The target is an antibiotic biosynthesis monooxygenase from an Alphaproteobacteria bacterium, or possibly one domain of that protein. The site combines a helical face, the loop that follows it, neighbouring strands and the end of the chain. A helical minibinder of 94 residues meets it mainly through its third and fourth helices.

Target sequence: MAQVAVLAQVDIDPAQKEAFHARVQKHAADSFANEEGCLLFQVNVDQENPNRYVMYEIYRDQAAIEVHMNSDHMAAWRAASADWVKDRELTMMNVVNEV

Starting binder: SLAEEWNRRYAAAAMEVARALTDDPRDQEAARRRFGEISAEALREGHEWSIVVFQFGQHLRGVGIRAGKMEEYIELANELKRFLRRLSAELDAR

Predicted structure:
Amino acid sequence: MAQVAVLAQVDIDPAQKEAFHARVQKHAADSFANEEGCLLFQVNVDQENPNRYVMYEIYRDQAAIEVHMNSDHMAAWRAASADWVKDRELTMMNVVNEV
Amino acid sequence: SLAEEWNRRYAAAAMEVARALTDDPRDQEAARRRFGEISAEALREGHEWSIVVFQFGQHLRGVGIRAGKMEEYIELANELKRFLRRLSAELDAR
Repeated sequence: MAQVAVLAQVDIDPAQKEAFHARVQKHAADSFANEEGCLLFQVNVDQENPNRYVMYEIYRDQAAIEVHMNSDHMAAWRAASADWVKDRELTMMNVVNEV
Repeated sequence: SLAEEWNRRYAAAAMEVARALTDDPRDQEAARRRFGEISAEALREGHEWSIVVFQFGQHLRGVGIRAGKMEEYIELANELKRFLRRLSAELDAR
């Protein structure tokens, strides 16, 4: 099966940066640790816009993304970050050079 | 700092396990035992199990990519996820 990648681009409320910065790292750890199908969850901040975060995630297949989206830790993430996120854009991709 | 010390210990343990992916199966058992010891200590010190798994898994991923053994890395990482989830639940129950 082909691996699937997700690029999540998030603009945050600058006043909530410290809270978001800590909590998104926990979400990354929770996702990787609780999902056998989560192969990578990298959290990045834009070098020229410190309030723009880009998460690059790799999942074993499409079914693994459904597990992620329906998980308890995803629900907790949505609840914790709801007031911190100004804008969100998701791009779904097929991994071409699976390693 | 204490966090920096723990990160160094995890990196060392991850490299031991990652090296064993390509070398000697007897080294794999010793490396798994050392990872378990460090992880149990971290959990007793209040570190969250998912962060422990995440940090360790990212080091393993890097080695797996360089060695061309990603499927073995994924399987090992998933074994460690299951192990640490159980260990954390056991420690919380006490």

The helical face runs from target Q25 to N34, the loop includes E36, and the adjoining strand presents L39 and L40, with the terminal V99 nearby. All structures and effects on binding described here come from computational prediction rather than laboratory measurement. Each candidate introduces mutations into the current lead, initially the starting binder, and is compared with it.

## Candidate 1: E48K+N78L

Binder E48, in a loop, forms a salt bridge with target K26 while lying near the like-charged D30. Binder N78, in helix 4, rests against target E36 and hydrogen-bonds to its backbone. Our model suggests that E48K+N78L hinders recognition of the target. No reliable pose emerges. Lysine would face the positive K26 and leucine cannot make the hydrogen bond, so either could be responsible.

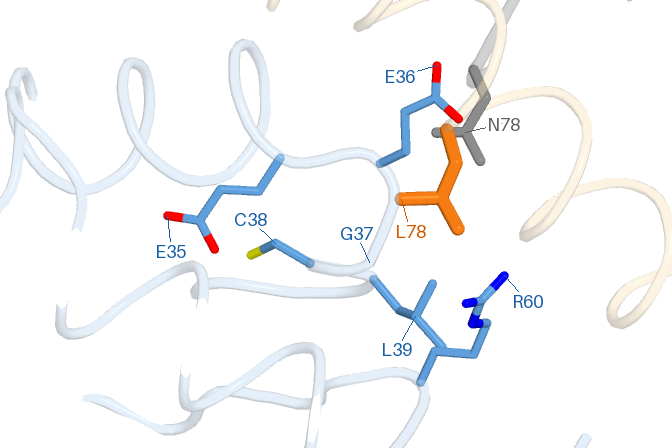
N78L, overlaid on the earlier pose near target E36 and L39, with the old side chain gray, the new one orange and target residues blue. Each close-up shows one of several predicted models, with close polar atoms joined by dashes; the text goes by what most predictions agree on, which may be fewer bonds.

## Candidate 2: F54I

Binder F54, in helix 3, lies against target A28, A29 and F32. F54I is predicted to strengthen the interaction, and it becomes the current lead. Isoleucine keeps the same partners, while binder I51 now reaches target A29 and binder Y73 hydrogen-bonds to the backbone of target L39. The smaller side chain may let the helices settle more closely together.

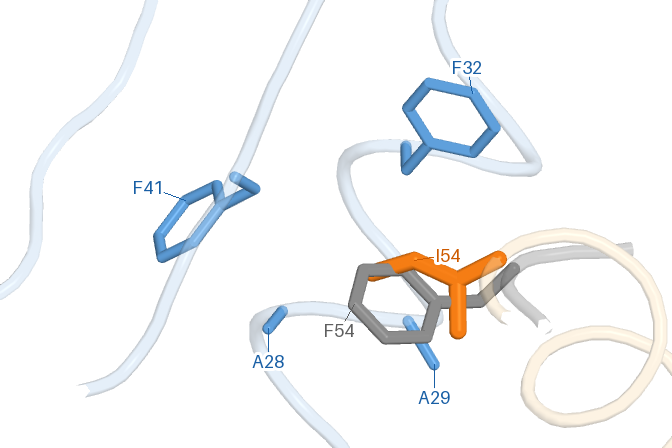
F54I beside target A28, A29 and F32.

## Candidate 3: V53G+R85W

Binder V53, in helix 3, covers target F32 and A33, and R85, in helix 4, only grazes target N34. After V53G+R85W, the binder shows a large loss in predicted affinity. Its placement becomes uncertain. Glycine removes hydrophobic packing and tends to destabilize helices, although the bulky tryptophan may also contribute.

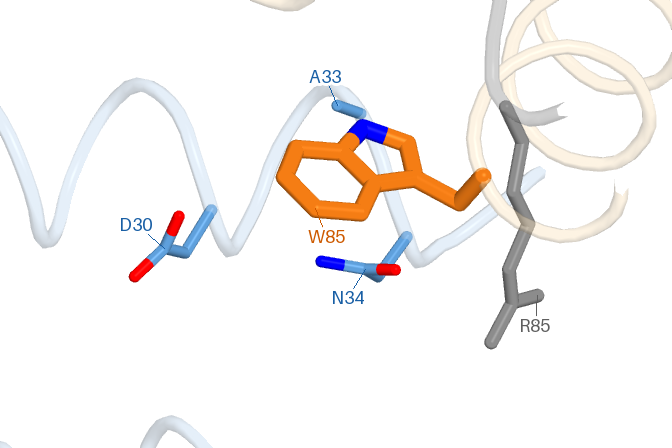
R85W, overlaid on the earlier pose near target A33 and N34.

## Candidate 4: M70L

Binder M70, in helix 4, touches target V99. With M70L, predicted binding stays about the same, and the mutation is not carried forward. Leucine still meets V99, and binder Q58 gains packing on target L40 and a hydrogen bond to the F41 backbone, without evident benefit. Either nonpolar side chain seems adequate here.

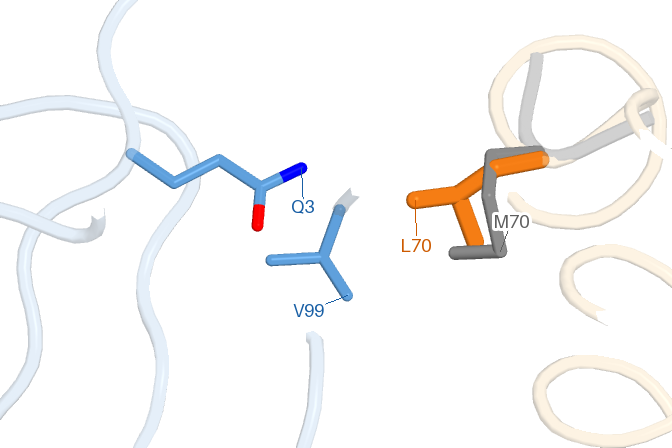
M70L near target Q3 and V99.

## Candidate 5: I54M+K81Y

Binder I54 sits on target A28, A29 and F32. Binder K81, in helix 4, lies across target F32 and A33 and hydrogen-bonds to the backbone of F32, E35 and C38. The prediction for I54M+K81Y is a steep fall in affinity. There is no dependable pose to inspect. Tyrosine cannot reproduce the way a lysine amino group binds clustered backbone carbonyls, a plausible cause, though the effect of methionine is not separated.

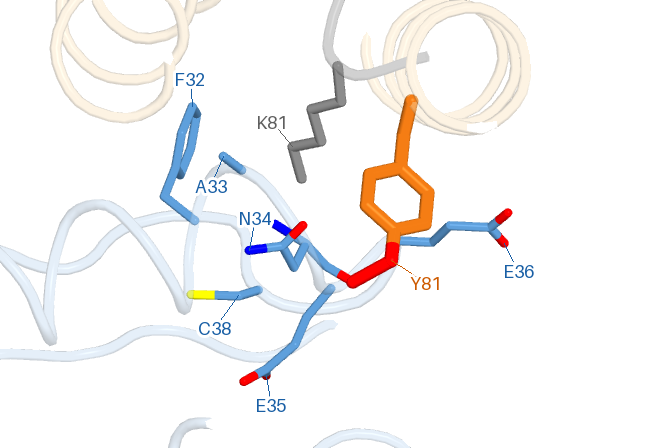
K81Y beside target F32, E35 and C38.

## Candidate 6: R61Y+K81W

Binder R61, in helix 3, leans on target L40, while K81 engages the backbone where the target helix turns into the loop. Assessed against the target, R61Y+K81W gives a large predicted loss in affinity. The model cannot place it with confidence. Both mutations replace a flexible, positive side chain with a rigid aromatic one, and either might disrupt the fit.

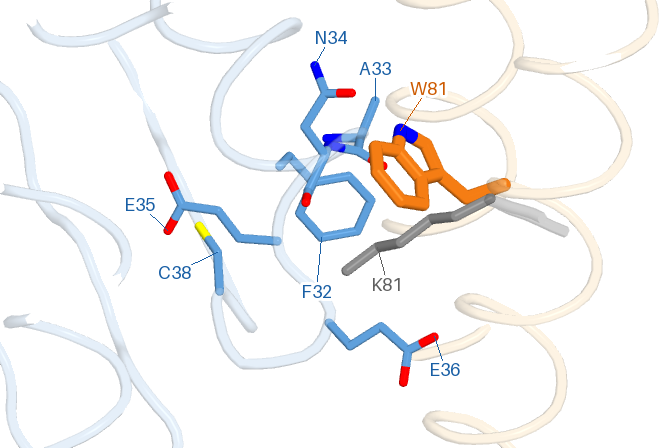
K81W, overlaid on the earlier pose near target F32, E35 and C38.

## Candidate 7: S50N+I74V

Binder S50, in helix 3, touches target A29 and hydrogen-bonds to D30, and I74, in helix 4, contacts target L39. The model suggests that S50N+I74V impairs recognition. The binding geometry is unresolved. Asparagine may be too large for the serine's place, or valine too short to reach L39.

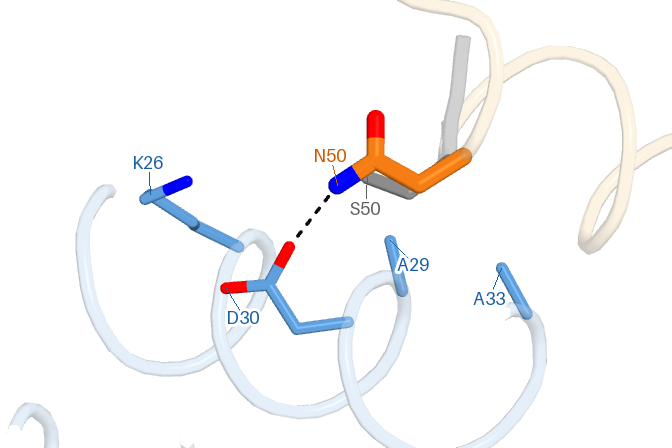
S50N beside target A29 and D30.

## Candidate 8: I54Y+M70L

Binder I54 occupies the target patch of A28, A29 and F32, and M70 meets target V99. The main point about I54Y+M70L is that it weakens the predicted interaction. No trustworthy pose results. Because M70L alone makes little difference, tyrosine is the likelier cause, perhaps because it restores aromatic bulk and brings a hydroxyl to a nonpolar surface.

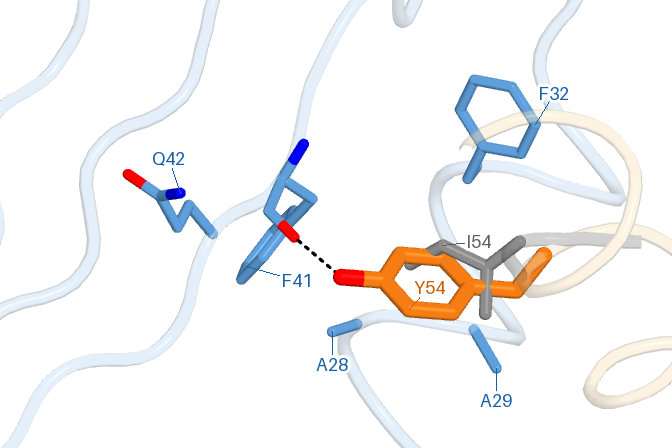
I54Y near target A28, A29 and F32.

## Candidate 9: E48M+R61E

Binder E48 pairs with target K26, and R61 rests on target L40. After E48M+R61E, computed affinity lies far below that of the current lead. The complex has no convincing arrangement. Methionine cannot form the salt bridge, and glutamate shortens position 61 while reversing its charge, so both are plausible causes.

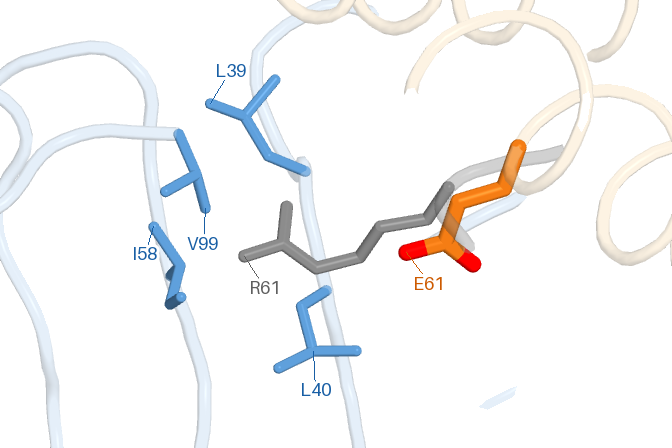
R61E, overlaid on the earlier pose near target L39 and L40.

## Candidate 10: E41Q+E48D

Binder E41, in helix 2, has no persistent target contact, whereas E48 lies between the attraction of target K26 and the repulsion of D30. When E41Q+E48D is introduced, predicted binding goes up, and both mutations enter the current lead.

Q41 remains out of contact, and D48 keeps both the salt bridge and the proximity to D30. Binder W49 loses its contact with target N34, and binder Y73 its hydrogen bond to target L39. These changes do not explain the gain, which cannot be assigned to either mutation.

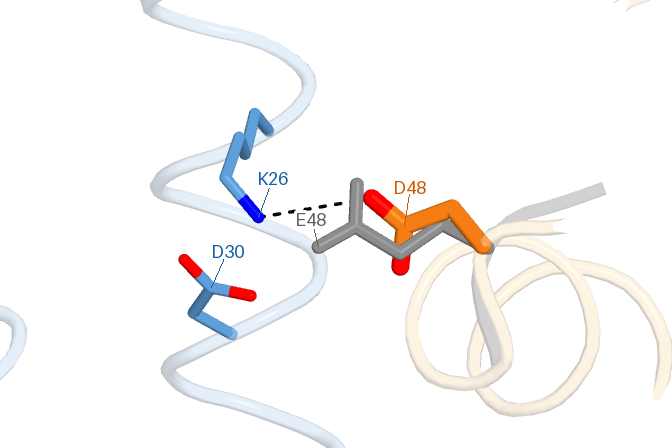
E48D beside target K26 and D30.

## Candidate 11: R61W

Binder R61 lies against L40 on the target strand. R61W registers a sharp drop in predicted affinity. No clear pose survives this single mutation. Together with the tyrosine and glutamate candidates, it suggests that the position suits arginine's combination of reach, flexibility and positive charge.

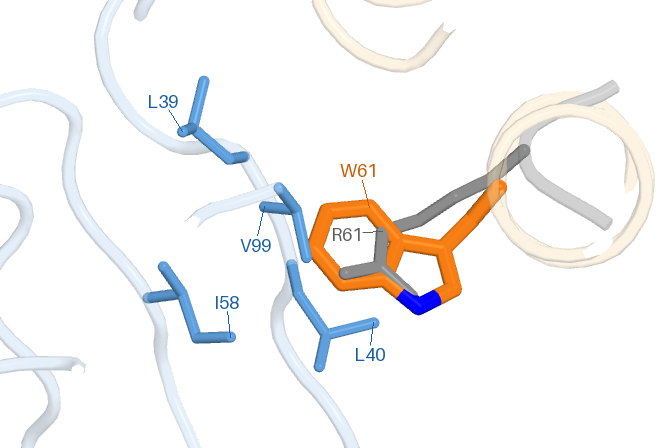
R61W near target L39, L40 and V99.

## Candidate 12: R82E

Binder R82, in helix 4, forms a salt bridge with target E36. Variant R82E shows a large loss in modelled affinity. The binder is no longer reliably positioned, most likely because an attractive charge pair has become a repulsive one.

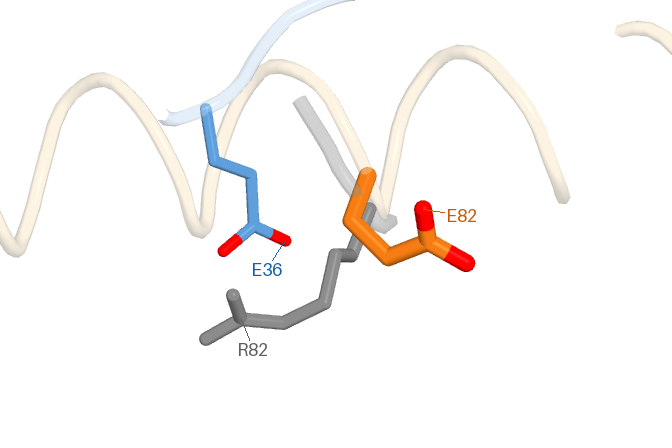
R82E, overlaid on the earlier pose near target E36.

## Candidate 13: Y73I+R85N

In helix 4 of the current lead, Y73 just brushes target F32 and R85 hydrogen-bonds to target N34. Our model suggests that Y73I+R85N severely hinders recognition. The pose is again in doubt. Asparagine may fall short of N34, or losing the tyrosine ring may disturb the binder's own packing.

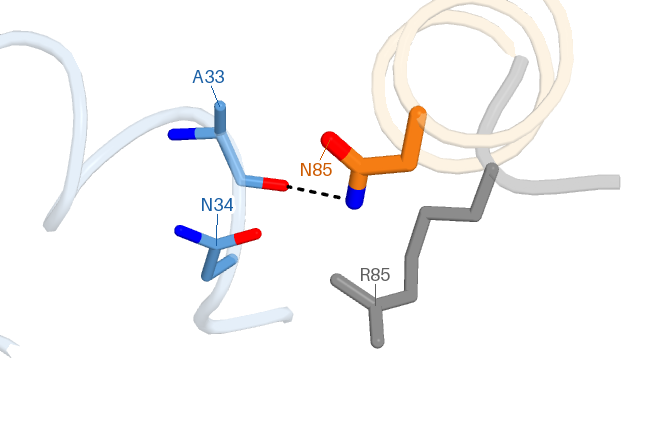
R85N near target A33 and N34.

## Candidate 14: D48N

Binder D48 makes the salt bridge to target K26, close to D30. D48N is expected to weaken the interaction. The new asparagine has no lasting contact with the target. Since it resembles aspartate in size but lacks the charge, attraction to K26 appears to outweigh repulsion from D30, in keeping with the lysine and methionine candidates.

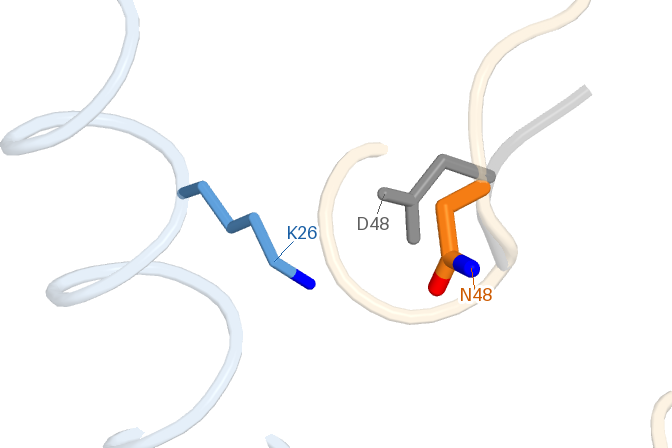
D48N near target K26.

## Candidate 15: I74Y+A77V

Binder I74 contacts target L39, while A77, one turn along helix 4, has no stable target partner. After I74Y+A77V, the binder shows a large gain in predicted affinity, and the pair is carried forward.

Y74 packs against target L39 and V99 and hydrogen-bonds to the V99 backbone. V77 reaches target F32, and binder R61 gains a hydrogen bond to the backbone of target L39. The larger side chains probably fill space left open at the interface, though their individual contributions are unknown.

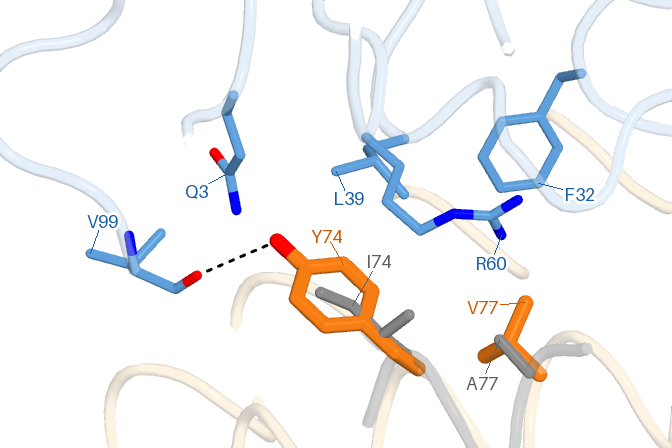
I74Y+A77V near target F32, L39 and V99.

## Candidate 16: L84A

Binder L84, in helix 4, makes no sustained contact with the target. With L84A, predicted binding rises greatly, and this candidate becomes the current lead. Alanine has no steady contact either, so the interface offers no direct explanation. An effect on how the binder's own helices pack is possible.

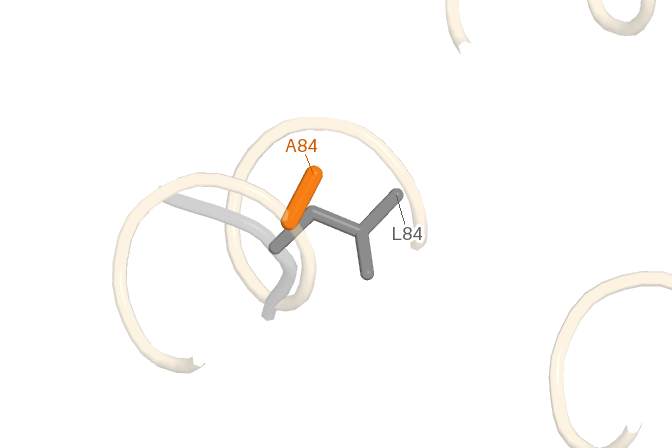
L84A, with no target residue close enough to be drawn.

## What the target asks of a binder

The best design overall is candidate 16, which carries E41Q+E48D+F54I+I74Y+A77V+L84A. It has a confidently modelled interface and is predicted to bind far better than the starting binder.

Final binder: SLAEEWNRRYAAAAMEVARALTDDPRDQEAARRRFGEISAQALREGHDWSIVVIQFGQHLRGVGIRAGKMEEYYELVNELKRFARRLSAELDAR

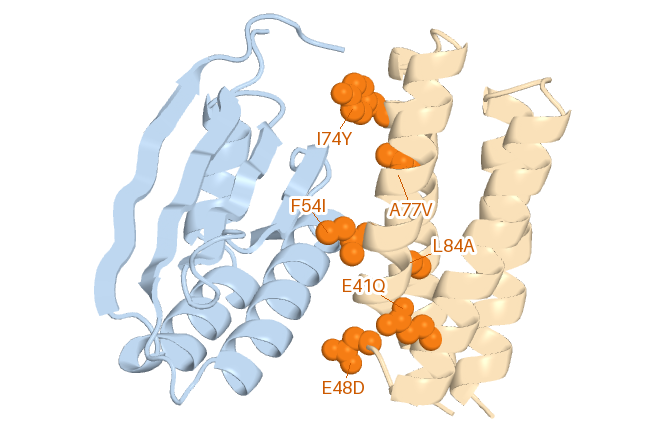
The final complex, with the target pale blue, the binder pale orange and side chains that differ from the start shown as orange spheres.

The predictions favor a nonpolar centre over target A28, A29, F32 and A33, supplied by binder W49, I51, V53, I54 and V77, with isoleucine preferred to an aromatic ring at 54. Toward target L39 and V99, they favor Y74, tested only together with V77, while position 70 accepts methionine or leucine.

Around this centre, the modelled interface relies on complementary charges and hydrogen bonds. Binder position 48 calls for an acid facing target K26, and position 82 for a positive side chain facing E36. Binder K81 binds the backbone at the end of the target helix and in the loop, R61 and Q58 bind the strand backbone, and S50 bonds to D30. Of these five charged or polar roles at 50, 58, 61, 81 and 82, only 61 and 82 are tested singly. Away from direct contact, alanine is favored over leucine at binder position 84.

The predictions argue against removing the charge at 48, reversing it at 82 or placing tryptophan at 61. Less certainly, because the evidence comes from paired mutations, they also discourage aromatic residues at 81, glycine at 53 and replacement of R85.